Side-chain swaps in a nanobody directed at a halobacterial endonuclease domain

The site on this target, a PD(D/E)XK endonuclease domain-containing protein from Halobacteria, mixes aromatic and aliphatic side chains with many acidic ones. A binder has to cover nonpolar surface while leaving the neighbouring carboxylates in water or giving them partners. All structures and changes in binding described here are predictions, not measurements.

Target sequence: MKVGLSVSVPFGDSDRYDLLVDDYETLYRVQCKTGSWVNGSIRFNLYSSTVEESGRVDTDYTPDEIDAYAVYSPKTEHVYWVPIGDTGNGEMRLRVEDPHPKAPKSRINWAEEYRLTEQII

Starting nanobody (VHH): QVQLVESGGGLVQAGGSLRLSCAASGITIRFNVMAWYRQDPGKQRALVARIFISGSTEYDDSVKGRFTISRDNAKNTVHLQMNSLKPEDTAVYYCNAEDRIYLKDYWGQGTQVTVSS

Predicted structure:
């Protein structure tokens, strides 16, 4: 029988993931993000930022470092599970509201396809 | 290693029902897009039904209202309930998992569904 999910927090701060999620088949390194609301979409960054003497440095997350993002949206009050393989560079937007009828054609990442219905804790 | 094992196919008369099951191991269906495809001789596999991480679903027009994709995350299984079967539903049905972490598709061995008139 399948057991539920186990969630752990890494000991220390050297890893670039916030959580480990264990479903007893696979262990996922998860980066937690809070998405912002932009024109009917949830936007989140695919990088971390640090301040160095040369200025702000943005460092993209890579598949070597994380497996997925858990994105919380204050607007929708839901969490979205976004595998890193579905992400590009810089930022990603998850569409919640229908696009403007005259908007340019482009691939849409629908938030509903990523919405997590189960609590990870 | 990832394995998808289909079961529940067989011979059924038109108007009948079948329930296909796909048992997954080495992959978690909860965090993956799962689907059923069908293949007719000499053709490429065609989407029948898809279930997203959220549990939302998508169906080919020819099966809407007759087929239902579902999942049991605790048992790591995906199902296709096939009702009101027609002879044109005869095909090999495949379970599919899209691993979007490593951008790889996984396929089962297929299960034959034959609907006699």
């Amino acid at each position: 029988m399948k057991v539920g999910l186990s969630v752990s927090v890494p000991f220390g701060d050297s890893d670039r993931y916030d959580l480990l999620v264990d479903d007893y088949e696979t262990l996922y390194r998860v980066q937690c993000k809070t998405g912002s609301w932009v024109n009917g979409s949830i936007r989140f960054n695919l990088y971390s930022s640090t301040v160095e003497e040369s200025g702000r440095v943005d460092t993209d997350y890579t598949p070597d470092e994380i497996d997925a993002y858990a994105v919380y949206s204050p607007k929708t009050e839901h969490v979205y599970w976004v595998p890193i393989g579905d992400t590009g560079n810089g930022e990603m937007r998850l569409r919640v509201e229908d696009p403007h009828p005259k908007a340019p054609k482009s691939r849409i990442n629908w938030a509903e396809e990523y919405r997590l219905t189960e609590q990870i804790i | 290693q990832v394995q998808l094992v289909e079961s529940g196919g067989g011979l059924v008369q038109a108007g009948g029902s079948l329930r296909l099951s796909c048992a997954a191991s080495g992959i978690t269906i909860r965090f993956n897009v799962m689907a059923w495809y069908r293949q007719d001789p000499g053709k490429q596999r065609a989407l029948v039904a898809r279930i997203f991480i959220s549990g939302s679903t998508e169906y080919d027009d020819s099966v809407k209202g007759r087929f239902t994709i579902s999942r049991d995350n605790a048992k790591n299984t995906v199902h296709l309930q096939m009702n009101s079967l027609k002879p044109e539903d005869t095909a090999v049905y495949y379970c599919n998992a899209e691993d979007r972490i490593y951008l790889k598709d996984y396929w089962g061995q297929g299960t034959q569904v034959t609907v006699s008139s």

Numbering is sequential along each chain, with no antibody scheme applied, and residues belong to the binder unless marked as the target's. At the start, Phe31 in CDR1 lies against target Leu5, Tyr28, Trp81 and Leu116, Ile53 in CDR2 meets target Trp81, and Ile101 in CDR3 covers target Tyr28, Asp67 and Pro83. Each step applies script-chosen swaps to the best design so far, the incumbent, and is judged against it.

Step 1, Thr28Asn + Phe52Arg + Ser56Asn, is predicted to diminish binding greatly. In the incumbent, Thr28 in CDR1 hydrogen-bonds to target Asp23, while in CDR2 Phe52 rests on target Glu113 and Ser56 grazes target Glu112. The variant cannot be placed reliably, so its contacts offer no explanation.

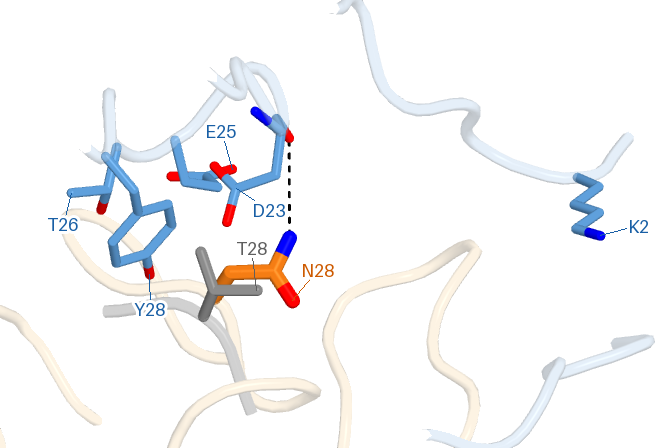
Thr28Asn near target Asp23 and Glu25, with the old side chain gray, the new one orange and target residues blue. Each close-up shows one of several predicted models, with close polar atoms joined by dashes; the description keeps to bonds found in a majority of the models.

With Thr28Ile + Leu103Arg in step 2, predicted affinity decreases. Ile28 touches target Asp23 and Glu25 but lacks the threonine's hydrogen bond, while Arg103 in CDR3 simply takes over the leucine's contact with target Gly85. Losing a polar partner for a carboxylate is a plausible cost.

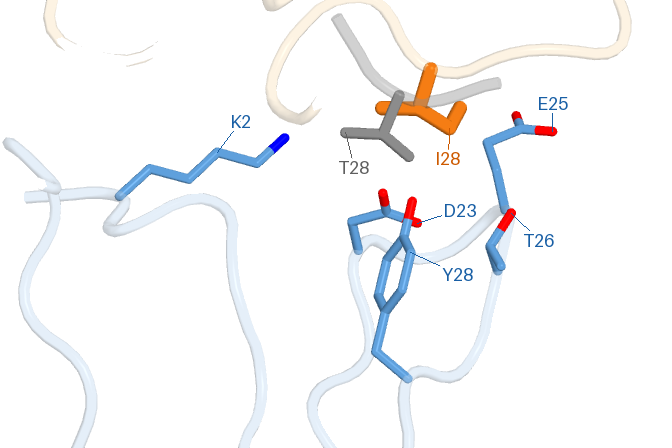
Thr28Ile beside target Asp23 and Glu25.

Step 3, Ile53Met + Ser54Ala + Leu103Lys, is predicted to boost binding. The longer, flexible Met53 keeps target Trp81 and also reaches target Tyr114 and Leu116. Next door, Ala54 gives up the serine's hydrogen bond to the backbone of target Glu112 and bonds main chain to main chain with target Arg115. Lys103 stays on target Gly85. A closer fit of CDR2 may explain the gain, though no swap is isolated. All three are carried forward.

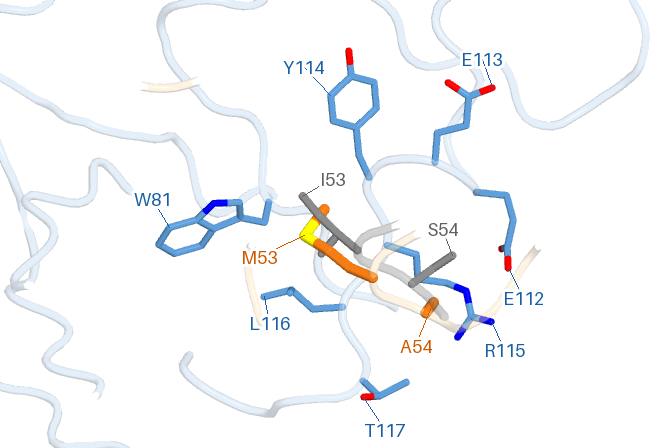
Ile53Met + Ser54Ala with target Trp81 and the stretch from Glu112 to Thr117.

In step 4, Phe31Pro + Ile101Asp, predicted affinity decreases sharply, and no dependable complex emerges. Proline removes the ring that spans the target's hydrophobic patch, and aspartate would bring a negative charge next to target Asp67. Either could be damaging.

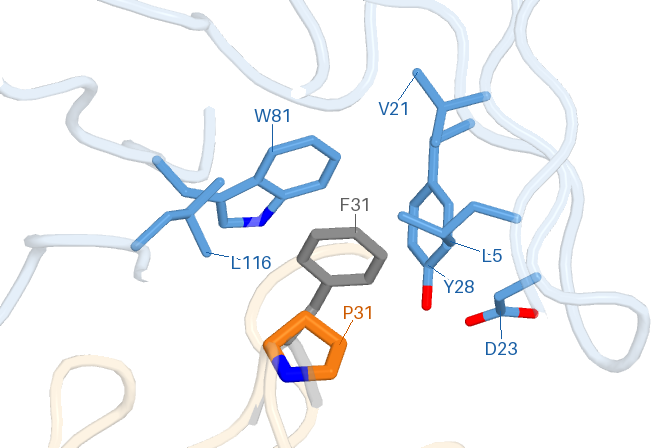
Phe31Pro, overlaid on the earlier design's pose, among target Leu5, Tyr28, Trp81 and Leu116.

Arg30Met + Ala54Glu + Ile101Arg, step 5, is predicted to diminish binding substantially. Met30 in CDR1 forfeits a salt bridge to target Glu118, and Glu54 loses the backbone bond to target Arg115 and sits against the like-charged target Glu113. Arg101 gains a salt bridge with target Asp67 but leaves target Pro83. The new ion pair apparently cannot repay these losses.

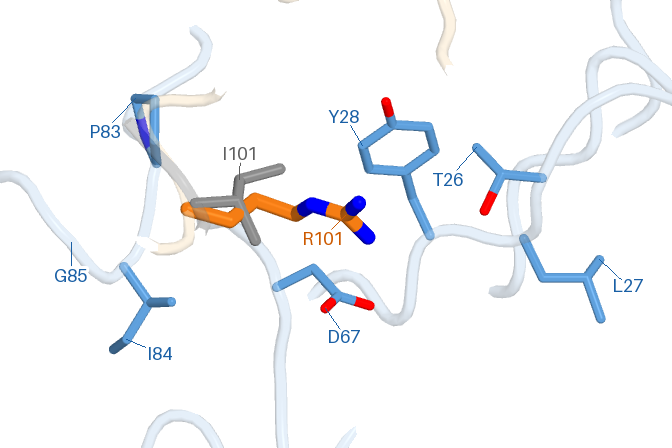
Ile101Arg with target Tyr28, Asp67, Pro83 and Gly85.

Step 6 makes Thr28Asn + Ser56Asn, and predicted affinity increases. Thr28 by now only touches target Asp23, whereas the Asn28 amide hydrogen-bonds to that residue's backbone and also meets target Glu25. Asn56 remains against target Glu112, and Arg100 in CDR3 gains a hydrogen bond to target Tyr114. Both swaps are kept. Their presence in step 1 points to Phe52Arg as the liability there, although the background has since changed.

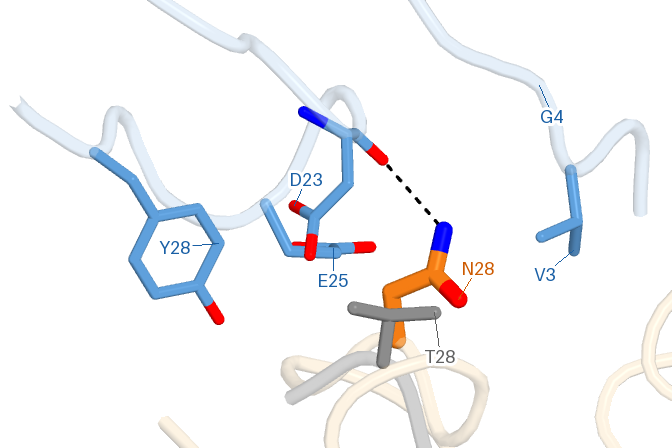
Thr28Asn with target Val3, Asp23 and Glu25.

For Arg100Val + Ile101Val in step 7, predicted affinity decreases steeply. Valine cannot reproduce the salt bridge from Arg100 to target Asp86 or its hydrogen bond to target Tyr114, and at position 101 it offers less surface to target Tyr28, Trp81 and Pro83. The variant's placement is uncertain, so these causes are conjectural.

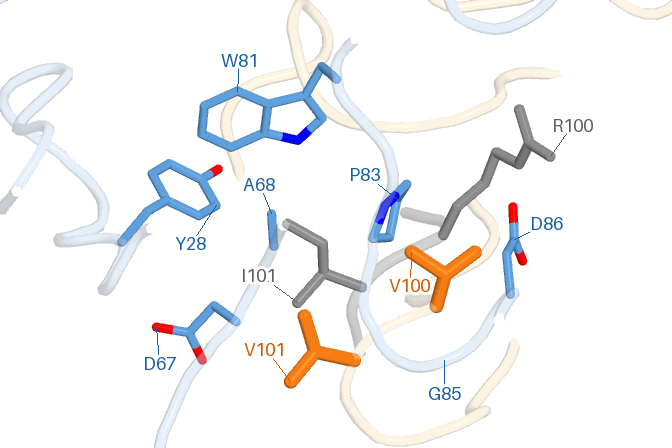
Arg100Val + Ile101Val near target Tyr28, Trp81, Pro83 and Asp86.

Step 8, Ala54Ser + Lys103Leu, restores two starting residues and is predicted to diminish binding. Ser54 regains its bond to target Glu112 while keeping the one to target Arg115. Lys103, however, has come to form a salt bridge with target Asp86 and a hydrogen bond to the backbone of target Gly85, and leucine makes neither. That loss is the likelier cause.

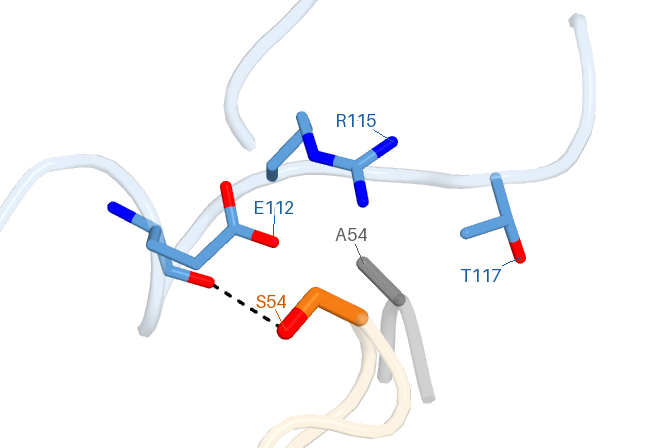
Ala54Ser with target Glu112, Arg115 and Thr117.

Arg30Leu + Tyr102Arg, in step 9, is predicted to boost binding. Leu30 surrenders the salt bridge to target Glu118 but adds target Ile120 to its contacts with target Val3 and Leu5, an aliphatic cluster that suits leucine. In CDR3, Tyr102 only brushes the target, whereas Arg102 hydrogen-bonds to target Thr26. Either change may account for the gain, and both enter the incumbent.

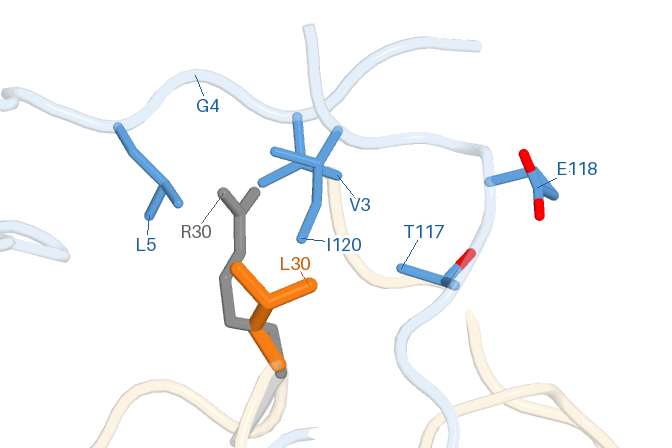
Arg30Leu among target Val3, Leu5, Glu118 and Ile120.

In step 10, Leu30Tyr + Phe31Trp, predicted affinity decreases. Tyr30 leaves target Val3 and Leu5 for target Leu116. Trp31 keeps the phenylalanine's hydrophobic partners and hydrogen-bonds to target Asp23, but Met53 loses target Trp81 and Arg102 loses its bond to target Thr26. The larger rings may unsettle the neighbouring loops.

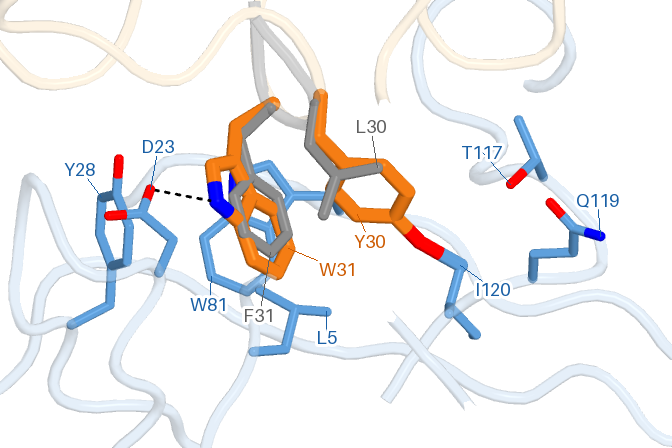
Leu30Tyr + Phe31Trp with target Leu5, Asp23, Trp81 and Ile120.

Step 11, Leu30Phe + Ala54Thr, is predicted to diminish binding markedly. Phe30 exchanges target Val3 for target Thr117. The branched Thr54 hydrogen-bonds to target Glu112 but loses the backbone pairing with target Arg115. Met53 and Ile101 both come away from target Trp81, which suggests that the added bulk disturbs the centre of the interface.

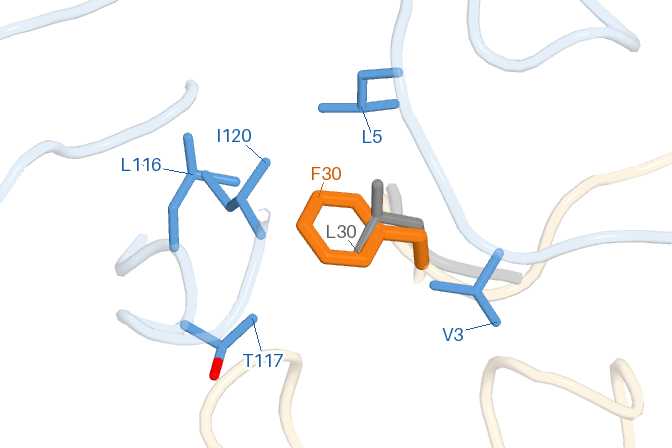
Leu30Phe among target Val3, Leu5, Thr117 and Ile120.

With Asn28Ile + Arg102Lys in step 12, predicted affinity decreases greatly, and the binder finds no convincing position. Isoleucine cannot make the amide's hydrogen bond to target Asp23, and the shorter lysine may miss target Thr26. Ile28 also featured in the decline at step 2, there too with another swap.

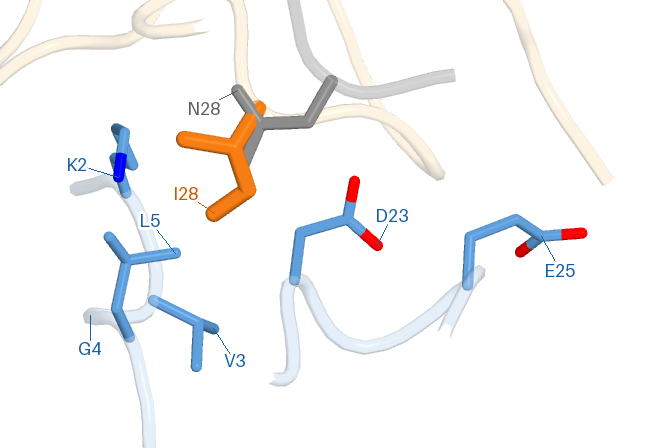
Asn28Ile near target Val3, Asp23 and Glu25.

Ile27Thr + Ile101Val, step 13, is predicted to diminish binding severely. Ile27 in CDR1 hardly reaches the target, while Thr27 hydrogen-bonds to target Asp23. Asn28 then bonds differently to that aspartate, and Leu30 loses target Leu5. Val101 retains all of the isoleucine's partners. A shifted CDR1 or looser packing could contribute, but the contacts do not explain so large a drop.

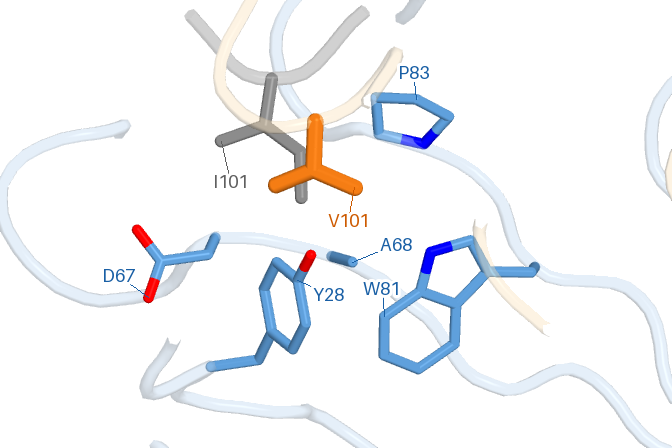
Ile101Val with target Tyr28, Asp67, Trp81 and Pro83.

Step 14 combines Ile27Leu + Asn28Ala + Ile101Val, and predicted affinity decreases sharply. Leu27 stays peripheral, Ala28 lacks the hydrogen bond to target Asp23, and this time Val101 loses target Tyr28 and Trp81. Both truncations plausibly matter, one at the polar edge and the other in the aromatic centre.

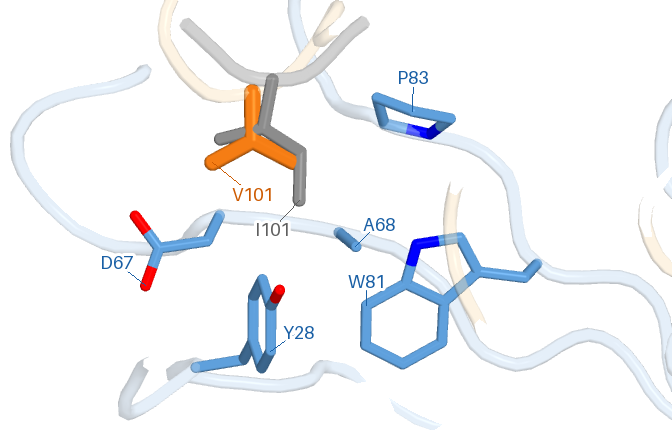
Ile101Val shown with target Tyr28, Ala68, Trp81 and Pro83.

Step 15, Leu30Arg + Asn56Asp, is predicted to diminish binding greatly. Arg30 recovers its salt bridge to target Glu118 but abandons target Val3 and Ile120, and Asn28 loses its bond to target Asp23. Where Asn56 now hydrogen-bonds to the backbone of target Glu112, Asp56 sets a negative charge beside that glutamate. Repulsion and lost nonpolar contact probably combine.

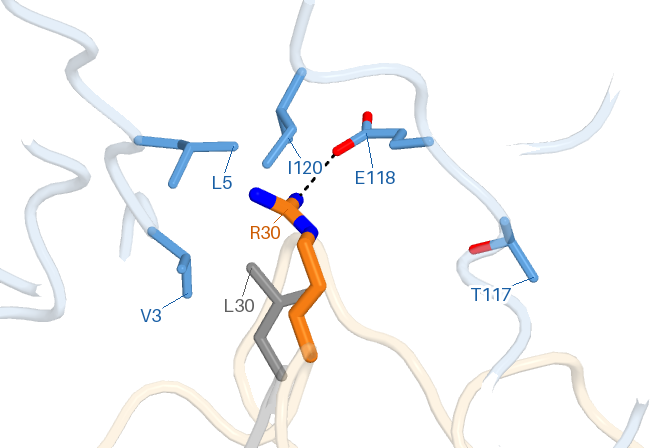
Leu30Arg with target Val3, Leu5, Glu118 and Ile120.

After Leu30Tyr + Asn56Val in step 16, predicted affinity is essentially unchanged, and the incumbent stays. Tyr30 trades target Val3 and Leu5 for target Leu116 and Thr117, hydrogen-bonding to the latter's backbone. Val56 touches target Glu112 without a hydrogen bond. The swaps may each be tolerated or may cancel. If tyrosine is tolerated, Phe31Trp becomes the stronger suspect in step 10.

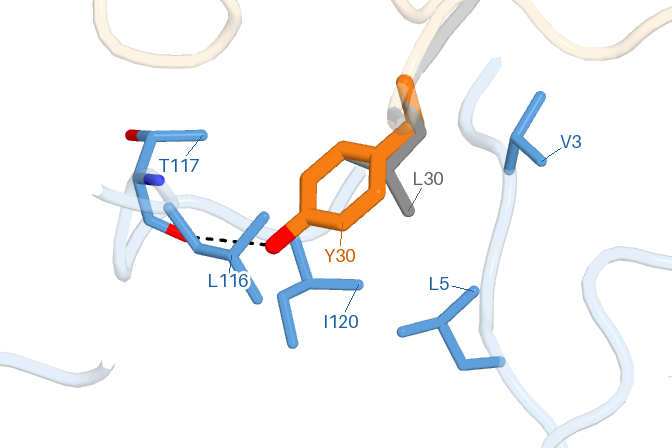
Leu30Tyr among target Leu5, Leu116, Thr117 and Ile120.

Step 17, Phe31Asn + Ile101Trp + Arg102Lys, is predicted to diminish binding drastically, and yields no trustworthy structure. A small amide is probably a poor substitute for the ring lying on target Tyr28 and Trp81. Tryptophan may also crowd the space beside target Pro83, and lysine may forgo the bond to target Thr26.

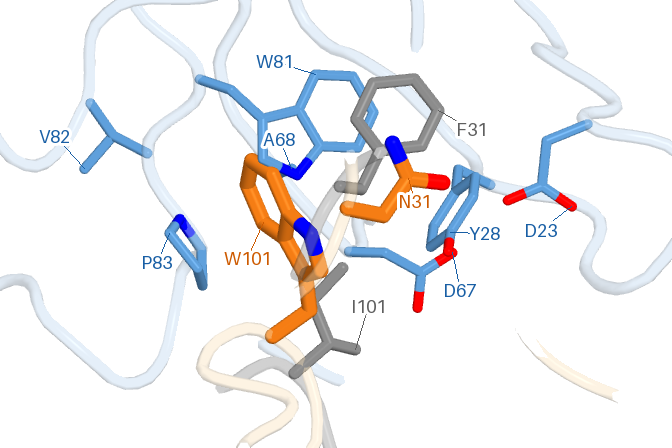
Phe31Asn + Ile101Trp, overlaid on the earlier design's pose, with target Tyr28, Asp67, Trp81 and Pro83.

With Gly26Ile + Met53Tyr + Ala54Asn in step 18, predicted affinity decreases steeply. Each swap adds bulk: at the start of CDR1 near target Glu25, against target Trp81 and Tyr114, and at the backbone pairing with target Arg115. Crowding is a reasonable guess, but the modelled complex is too uncertain to confirm it.

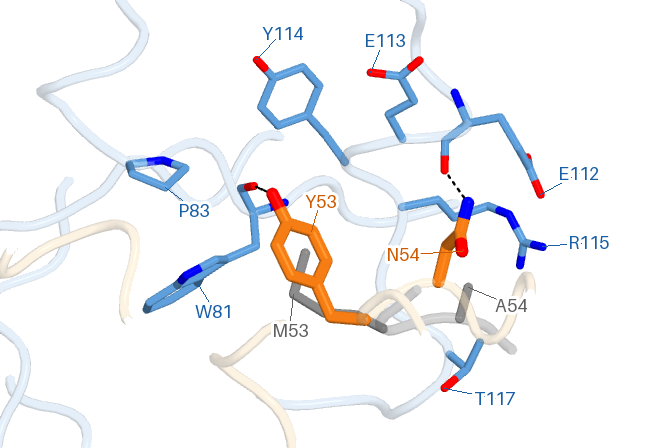
Met53Tyr + Ala54Asn near target Trp81, Glu112, Tyr114 and Arg115.

The best design overall is the incumbent from step 9, which carries Thr28Asn + Arg30Leu + Ile53Met + Ser54Ala + Ser56Asn + Tyr102Arg + Leu103Lys. Its predicted affinity is far above that of the starting nanobody, and its interface is modelled with confidence.

Final sequence: QVQLVESGGGLVQAGGSLRLSCAASGINILFNVMAWYRQDPGKQRALVARIFMAGNTEYDDSVKGRFTISRDNAKNTVHLQMNSLKPEDTAVYYCNAEDRIRKKDYWGQGTQVTVSS

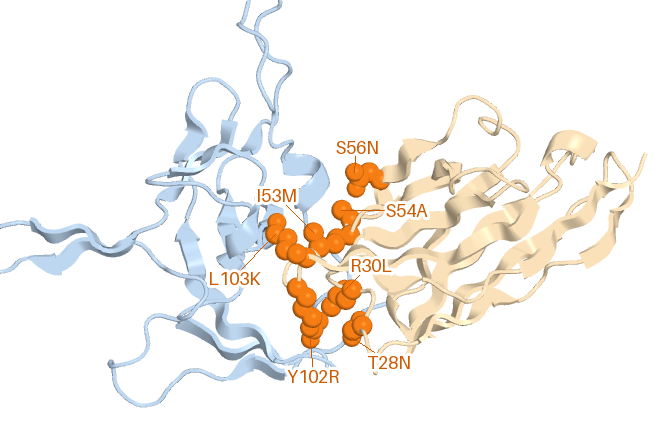
The whole final complex, with the target pale blue, the binder pale orange and side chains that differ from the start as orange spheres.

The predictions favor a closely fitted nonpolar centre. Phe31 and Ile101 cover target Tyr28 and Trp81, the flexible Met53 meets target Trp81 and Tyr114, and Leu30 joins target Val3, Leu5 and Ile120, with tyrosine a possible alternative there. Phe52 appears worth keeping against target Glu113, and a small alanine at position 54 permits backbone pairing with target Arg115. Around this centre they favor neutral or positive hydrogen-bond donors: Asn28 for the backbone of target Asp23, Asn56 (less strictly) for that of target Glu112, Arg102 for target Thr26, and Arg100 and Lys103 near target Pro83 to Asp86.

Because swaps always come in groups, the cautions are inferences. The predictions disfavor replacing Phe31 or Ile101, even with close relatives, as well as enlarging position 54, making position 28 nonpolar, and adding carboxylates near target Asp67, Glu112 or Glu113. Designs that gain a salt bridge at position 30 or 101 at the expense of nonpolar contact are also predicted to bind more weakly.